# Refining a minibinder against a bacterial Pleckstrin homology domain-containing protein

The target was a bacterial Pleckstrin homology domain-containing protein from Bacillaceae, or possibly one domain of it.

Target sequence: MKTILFEENQLVITLSGFELVLGLKHKIEVPYREIKDVSIEDVHQFLWKIYGTHVGASKYGYFKKDGVNYFMATSTHNGNLVLTLNNHKYDKIILEVDHVEDVLQQIQNKLRTHI

Starting binder sequence: SELRELVRLFGRAFMATMRFAEDKDYASLRRFYRSLRRVRAKDPEIRRDLAELKIVMKEIVDISKDEPDEDALWRAHQREDRLAVKAYEKYLAQ

Every structure and outcome below came from prediction, not from laboratory measurement.

## Design 1: E22D, D71P and D81A

Three acidic binder residues were replaced together. E22, in helix 1, had formed a salt bridge with target K89, lain against Y62 and Y90, and hydrogen-bonded to Y90. In helix 4, D71 had paired with target K49, and D81 had hydrogen-bonded to target T53 and H54.

The design came out far behind the starting sequence in the prediction, with no reliable binding arrangement. Shortening one acid and removing two may have dismantled the polar anchors, and proline can also disturb a helix. The starting sequence remained the parent sequence, the best so far and the basis for the next design.

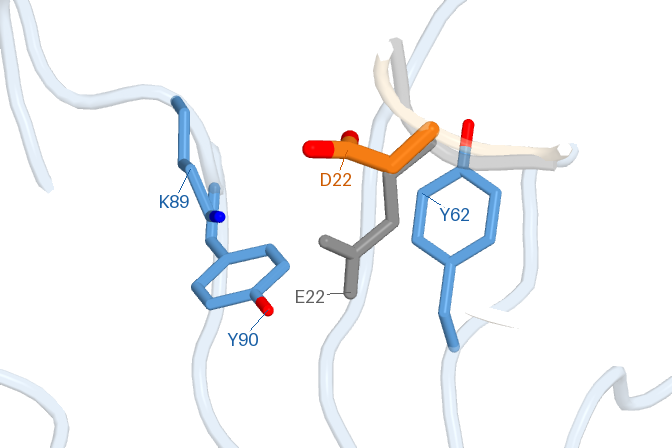
E22D overlaid on the parent's pose, with the old side chain in gray, the new one in orange, and target Y62, K89 and Y90 in blue. The close-ups each come from a single predicted structure, whose polar contacts are dashed; a bond that most other predictions lack is treated as absent in the text.

## Design 2: W74I and Y91W

Both replacements fell in binder helix 4, where W74 had rested on target K49 and Y51, and Y91 on target L22.

Predicted affinity decreased sharply, and the parent sequence was kept. The model could not place this binder with confidence. Isoleucine may have lacked the broad face that tryptophan offered the target, although the larger ring at binder position 91 could also have interfered.

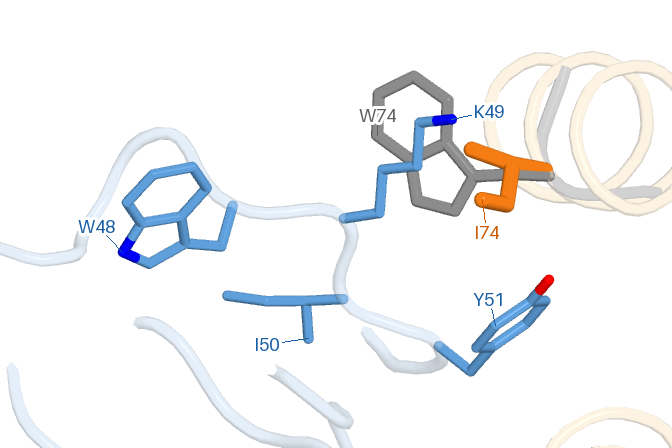
W74I overlaid on the parent's pose, beside target W48, K49, I50 and Y51.

## Design 3: F14T

In binder helix 1, F14 had contacted target L24, G52, T53 and Y60. Threonine replaced its ring with a small, partly polar side chain.

The predicted effect was positive, and this became the parent sequence. T14 reached only target G52 and T53. Elsewhere, binder E22 gained packing against target K89, while binder Y88 lost target V55. A smaller residue may have let the helix settle more comfortably against the target strand, even though it touched less.

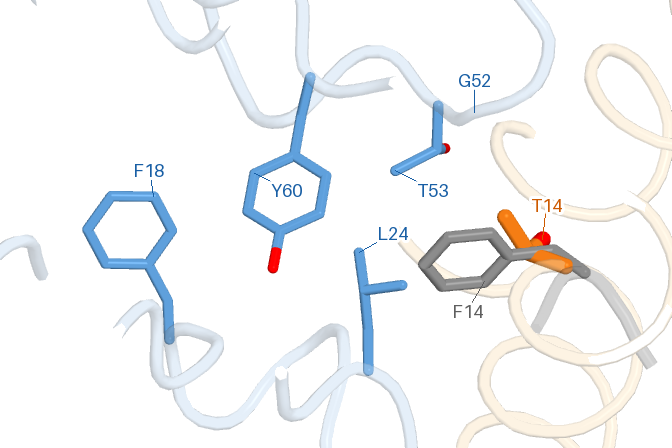
F14T among target F18, L24, G52, T53 and Y60.

## Design 4: V7I and Y91L

In the new parent sequence, V7 in helix 1 only grazed target L22, and Y91 in helix 4 no longer held a steady contact.

This design came out ahead in the prediction, so both replacements were carried forward. I7 nestled against target V21 and L22, while L91 just brushed V21. Binder W74 and D81 gained hydrogen bonds to the backbone of target I50 and H54, respectively, and binder Y88 recovered target V55. Isoleucine's extra carbon plausibly suited the hydrophobic target helix, but neither replacement was tested alone.

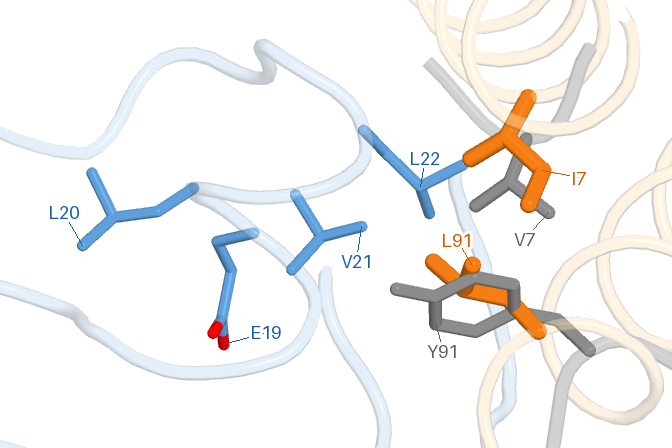
V7I and Y91L near target E19, L20, V21 and L22.

## Design 5: R19E, R75E and Q78N

Binder R19 in helix 1, and R75 and Q78 in helix 4, had no lasting contact with the target in the parent sequence. The replacements reversed two charges and shortened an amide side chain.

The result was expected to be a stronger binder and became the parent sequence. The new residues made no lasting contacts either, so contacts did not explain the gain. One possibility was that a more negative binder better suited a site bearing target K25, K49 and K89.

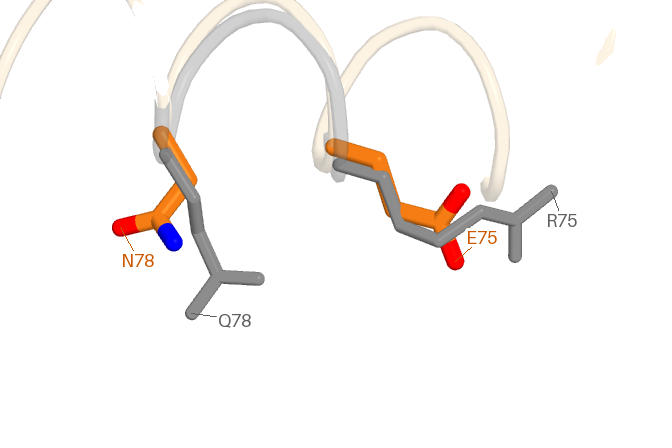
Q78N and R75E, with no target residue close enough to be drawn.

## Design 6: T17I, W74F and H77Y

All three binder positions bordered target Y51. T17 had touched it lightly from helix 1. In helix 4, W74 and H77 had pressed against it while hydrogen-bonding to the backbone of target I50 and G52, respectively.

By the model, this design was far less likely to bind, and it was set aside. No dependable complex emerged. Phenylalanine lacks tryptophan's NH donor, and tyrosine holds its polar group farther out than histidine, so both backbone bonds may have been lost.

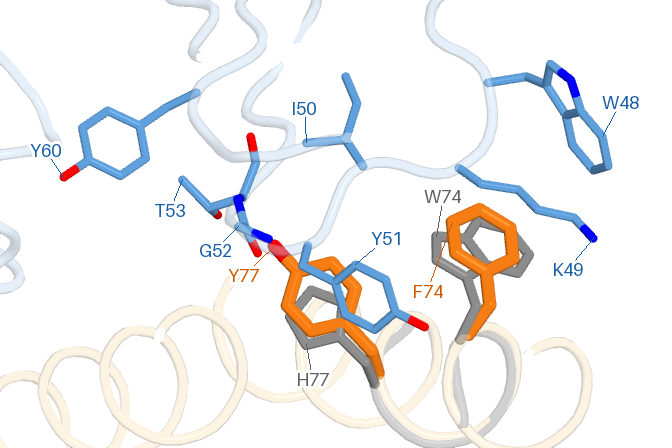
W74F and H77Y overlaid on the parent's pose, near target K49, I50, Y51 and G52.

## Design 7: E22D and Y88I

Binder E22 had engaged target Y62, K89 and Y90. Binder Y88, in helix 4, had covered a hydrophobic patch made of target F18, V21 and V55.

The predicted effect was strongly negative, leaving the parent sequence in place. The binder's position was too uncertain to read contacts from. Reach may have mattered at either site, since aspartate keeps the charge on a shorter arm and isoleucine spans less surface than tyrosine.

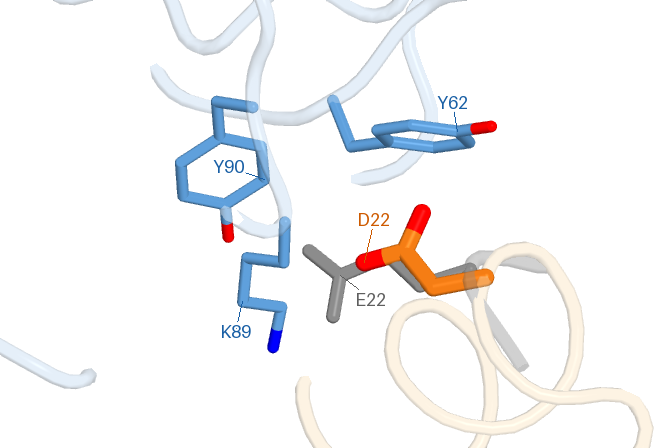
E22D overlaid on the parent's pose, facing target Y62, K89 and Y90.

## Design 8: T14Y

This replacement put an aromatic ring at binder position 14, where threonine had sat against target L24 and G52.

Predicted affinity fell steeply, and T14 stayed. The model found no convincing way to dock the variant. Together with the earlier gain from removing phenylalanine, this suggested limited room beside the target strand. Phenylalanine had still been accommodated, so tyrosine's added hydroxyl may have worsened the crowding or been buried without a partner.

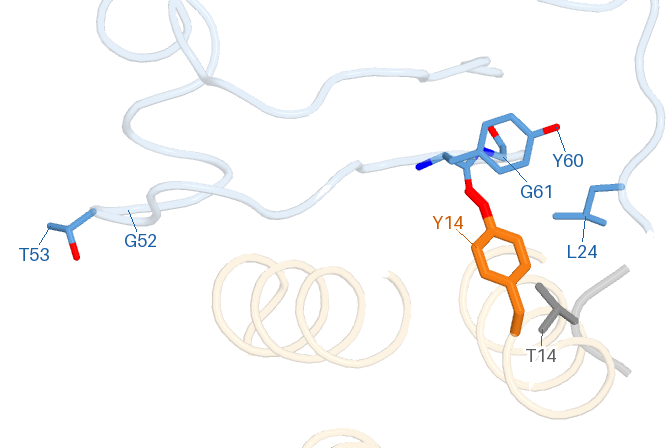
T14Y beside target L24, G52, T53, Y60 and G61.

## Design 9: E22M

Methionine, similar in length but uncharged, replaced binder E22. The glutamate had lain against target Y62 and Y90, with a hydrogen bond to Y90 and a salt bridge to K89.

The design was expected to be a much weaker binder and was not kept. M22 still touched both tyrosines but made neither polar interaction. Other helix 1 contacts rearranged: binder M15 and E19 picked up target H26, for example, while binder A21 lost target Y62. This single replacement suggested that packing alone could not substitute for the carboxylate.

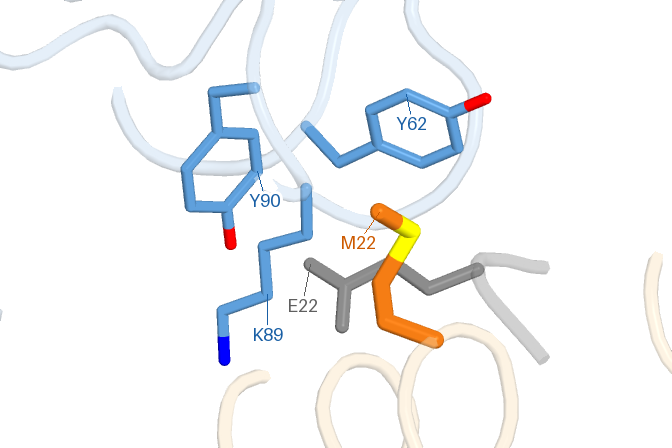
E22M next to target Y62, K89 and Y90.

## Design 10: R8F, E22Q and D81N

Binder R8, in helix 1, had skimmed target residues L20 through G23. The other replacements turned acids into amides: E22 had paired with target K89, and D81 had hydrogen-bonded to target T53 and the backbone of H54.

This combination finished well behind the parent sequence in the prediction and was dropped. F8 contacted target G23 and L24. Q22 kept the hydrogen bond to target Y90 without the salt bridge, and N81 bonded to target H54 but lost T53. The missing charges were a plausible cause, though the effect of F8 could not be separated.

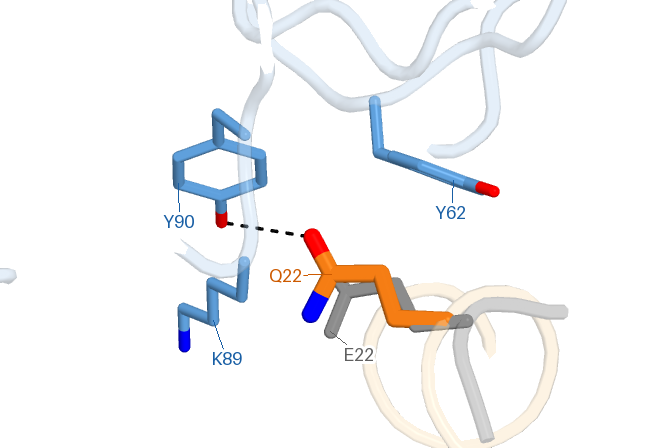
E22Q with target Y62, K89 and Y90.

## Design 11: E22K and V85N

Lysine replaced binder E22, the salt-bridge partner of target K89. In helix 4, asparagine replaced V85, which had made only glancing contact with target T53, H54 and V55.

The model rated binding much less likely, and the parent sequence stood. No trustworthy complex was produced. K22 probably exchanged attraction to target K89 for repulsion, and a polar residue near target V55 may have added to the cost.

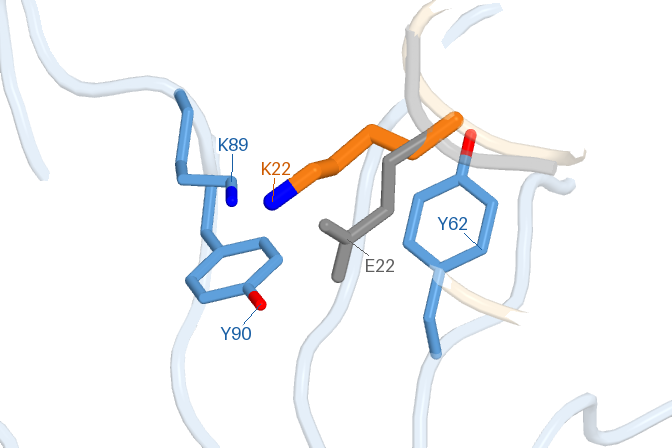
E22K overlaid on the parent's pose, near target Y62, K89 and Y90.

## Design 12: M15R and W74H

Binder M15, in helix 1, had leaned on the target loop residues L24 and K25. Binder W74 had covered target K49 and Y51 and bonded to the backbone of I50.

A large decrease in predicted affinity followed, and neither replacement was retained. The binding geometry was unresolved. Arginine may have been repelled by target K25, while histidine, although able to donate a hydrogen bond, offered a much smaller ring than tryptophan.

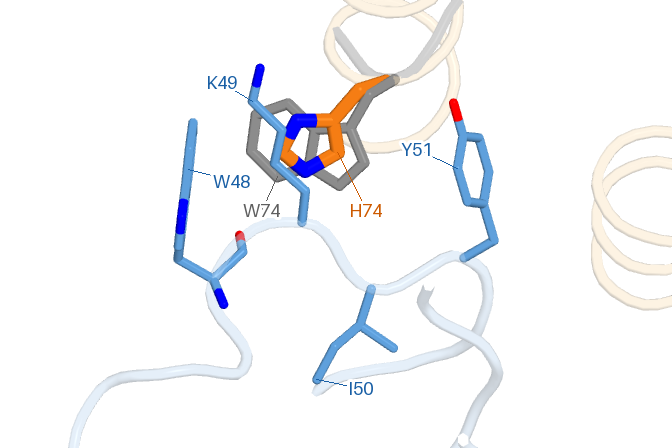
W74H overlaid on the parent's pose, by target W48, K49, I50 and Y51.

## Design 13: D81H

Histidine replaced binder D81, which had rested on target T53 and hydrogen-bonded both to that residue and to the backbone of H54.

The predicted effect was negative, so aspartate was retained. H81 lay against target T53 and H54 and preserved the backbone bond, but lost the hydrogen bond to T53. In binder helix 1, I7, T14 and M15 let go of target L22, L24 and K25, respectively, although M15 gained target H26 and binder Y88 gained target L20. Histidine seemed to reproduce only part of aspartate's polar role.

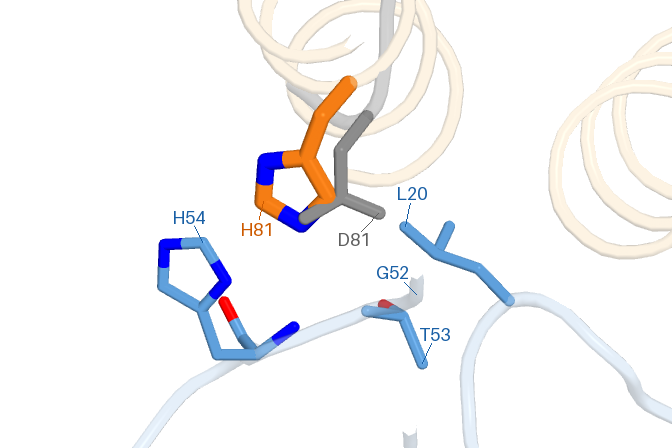
D81H beside target L20, G52, T53 and H54.

## Design 14: D81L

Leucine, branched like aspartate but nonpolar, took the place of binder D81, the hydrogen-bond partner of target T53 and H54.

This variant was expected to bind far more weakly than the parent sequence and was discarded. It could not be positioned reliably. Unlike histidine, leucine has no side-chain group for hydrogen bonding, which may explain the heavier penalty against this polar stretch of target strand.

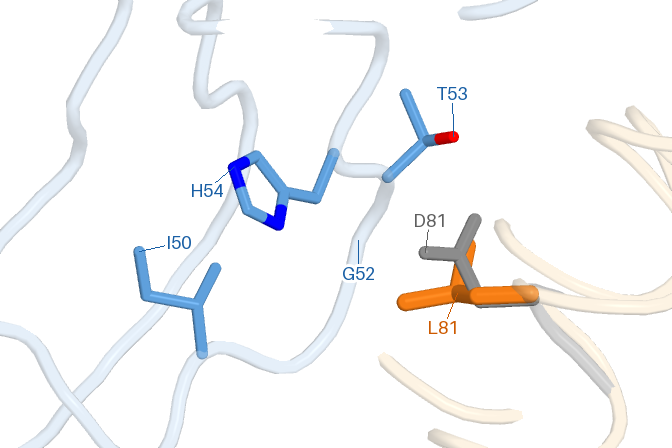
D81L overlaid on the parent's pose, with target I50, G52, T53 and H54.

## Design 15: G11A

Binder G11, in helix 1, had made only faint contact with target L22 and L24. Alanine added a methyl group there.

The prediction put this design far behind, and glycine stayed. A11 did contact target L22, but binder T14, M15 and Y88 lost target L24, K25 and F18, respectively. Alanine usually stabilizes a helix better than glycine, yet here even a methyl group may have prevented a close approach to the target.

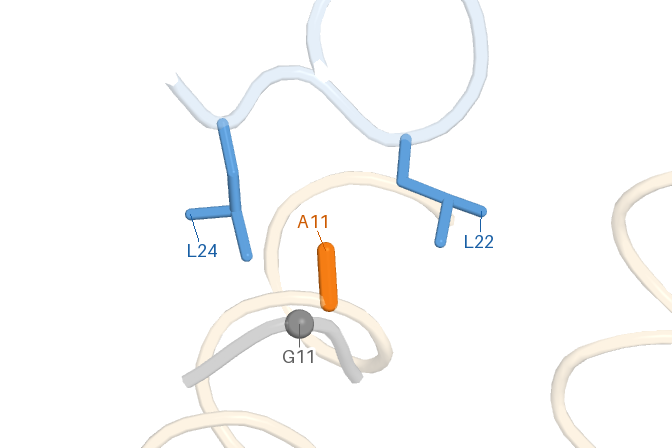
G11A next to target L22 and L24.

## Design 16: R8V, M15D and D81T

In binder helix 1, R8 had brushed target L20 through G23, and M15 had rested on target L24 and K25. In helix 4, D81 had bonded to target T53 and H54.

Binding became far less likely by the model, which offered no credible docking, and the parent sequence was unchanged. Aspartate may have been too short and polar to cover target L24, and threonine may have missed the bonds made by D81. No single replacement could be blamed.

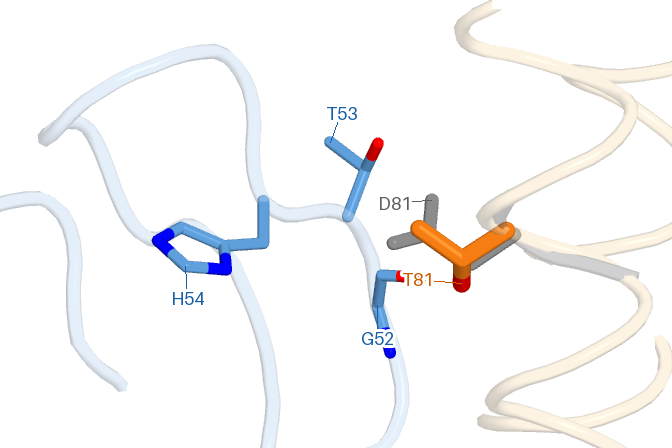
D81T overlaid on the parent's pose, near target G52, T53 and H54.

## Design 17: T14N, W74Y and D81N

These binder residues all faced the target segment from K49 to H54. T14 had touched target G52 as well as L24, W74 had engaged target K49 through Y51, and D81 had held target T53 and H54.

Predicted affinity decreased greatly, and the design was not carried forward. The binder shifted on the target. N14 kept only target G52, Y74 retained packing but lost the backbone bond to target I50, and N81 held target H54 without T53. Several seemingly conservative changes may together have loosened the interactions that aligned the helices.

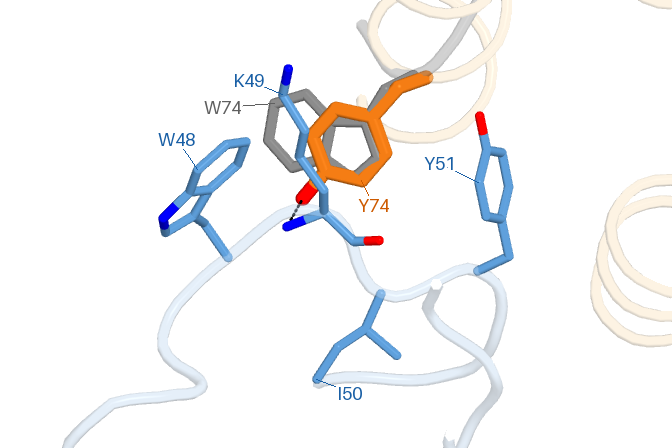
W74Y alongside target W48, K49, I50 and Y51.

## Design 18: G11A, W74F and H77F

Binder G11 had lain just within reach of target L22 and L24. Binder W74 and H77 had both contacted target Y51 while hydrogen-bonding to the target backbone on either side of it.

The predicted effect was heavily negative, and the parent sequence was kept. The model gave no firm placement. G11A had already been costly alone, and neither phenylalanine could supply a side-chain hydrogen bond, which may have compounded the loss.

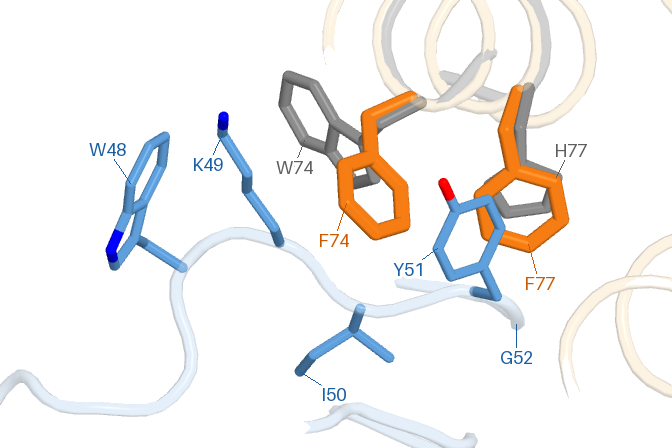
W74F and H77F overlaid on the parent's pose, near target K49, I50, Y51 and G52.

## The final sequence

Design 5 was the best overall and came out far ahead of the starting sequence in the prediction, with a confidently modelled interface. It carried V7I, F14T, R19E, R75E, Q78N and Y91L.

Final binder sequence: SELRELIRLFGRATMATMEFAEDKDYASLRRFYRSLRRVRAKDPEIRRDLAELKIVMKEIVDISKDEPDEDALWEAHNREDRLAVKAYEKLLAQ

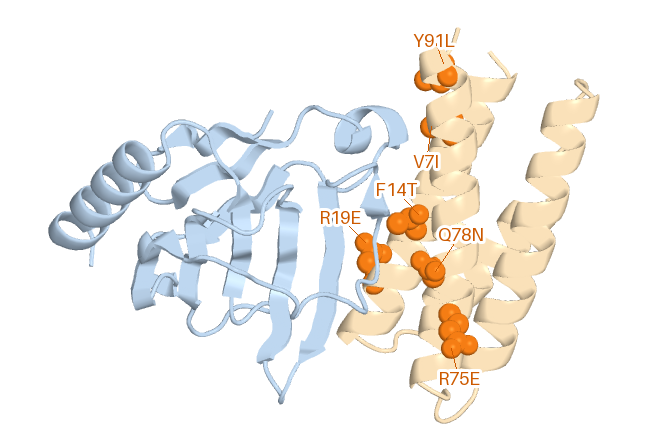
The whole final complex, with the target in pale blue, the binder in pale orange, and side chains that differ from the start as orange spheres.

## What this target wants from a binder

In binder helix 1, the predictions favored glutamate at position 22, long enough to lie against target Y62 and Y90 and charged to pair with K89. They also favored glycine at 11 and a small residue, threonine, at 14. Hydrophobic contacts accompanied these: I7 on target V21 and L22, M15 on target L24 and K25, and the unvaried M18 and A21 on target Y51 and Y62.

In helix 4, the predictions favored aspartate at 81, hydrogen-bonded to target T53 and H54. Binder W74 and H77 combined ring packing on target Y51 with bonds to the target backbone, and every design that replaced either fell far behind, though always with other changes present. The modelled interface also included binder D71 paired with target K49, binder R82 bonded to the backbone of target H54, and binder Y88 over target F18, V21 and V55. A more negative surface outside the direct contacts may have helped as well.

The predictions argued most clearly against added bulk at binder position 11, aromatic rings at 14, and nonpolar substitutes for the acids at 22 and 81. They favored a close fit with the polar anchors intact, even over replacements that made new contacts.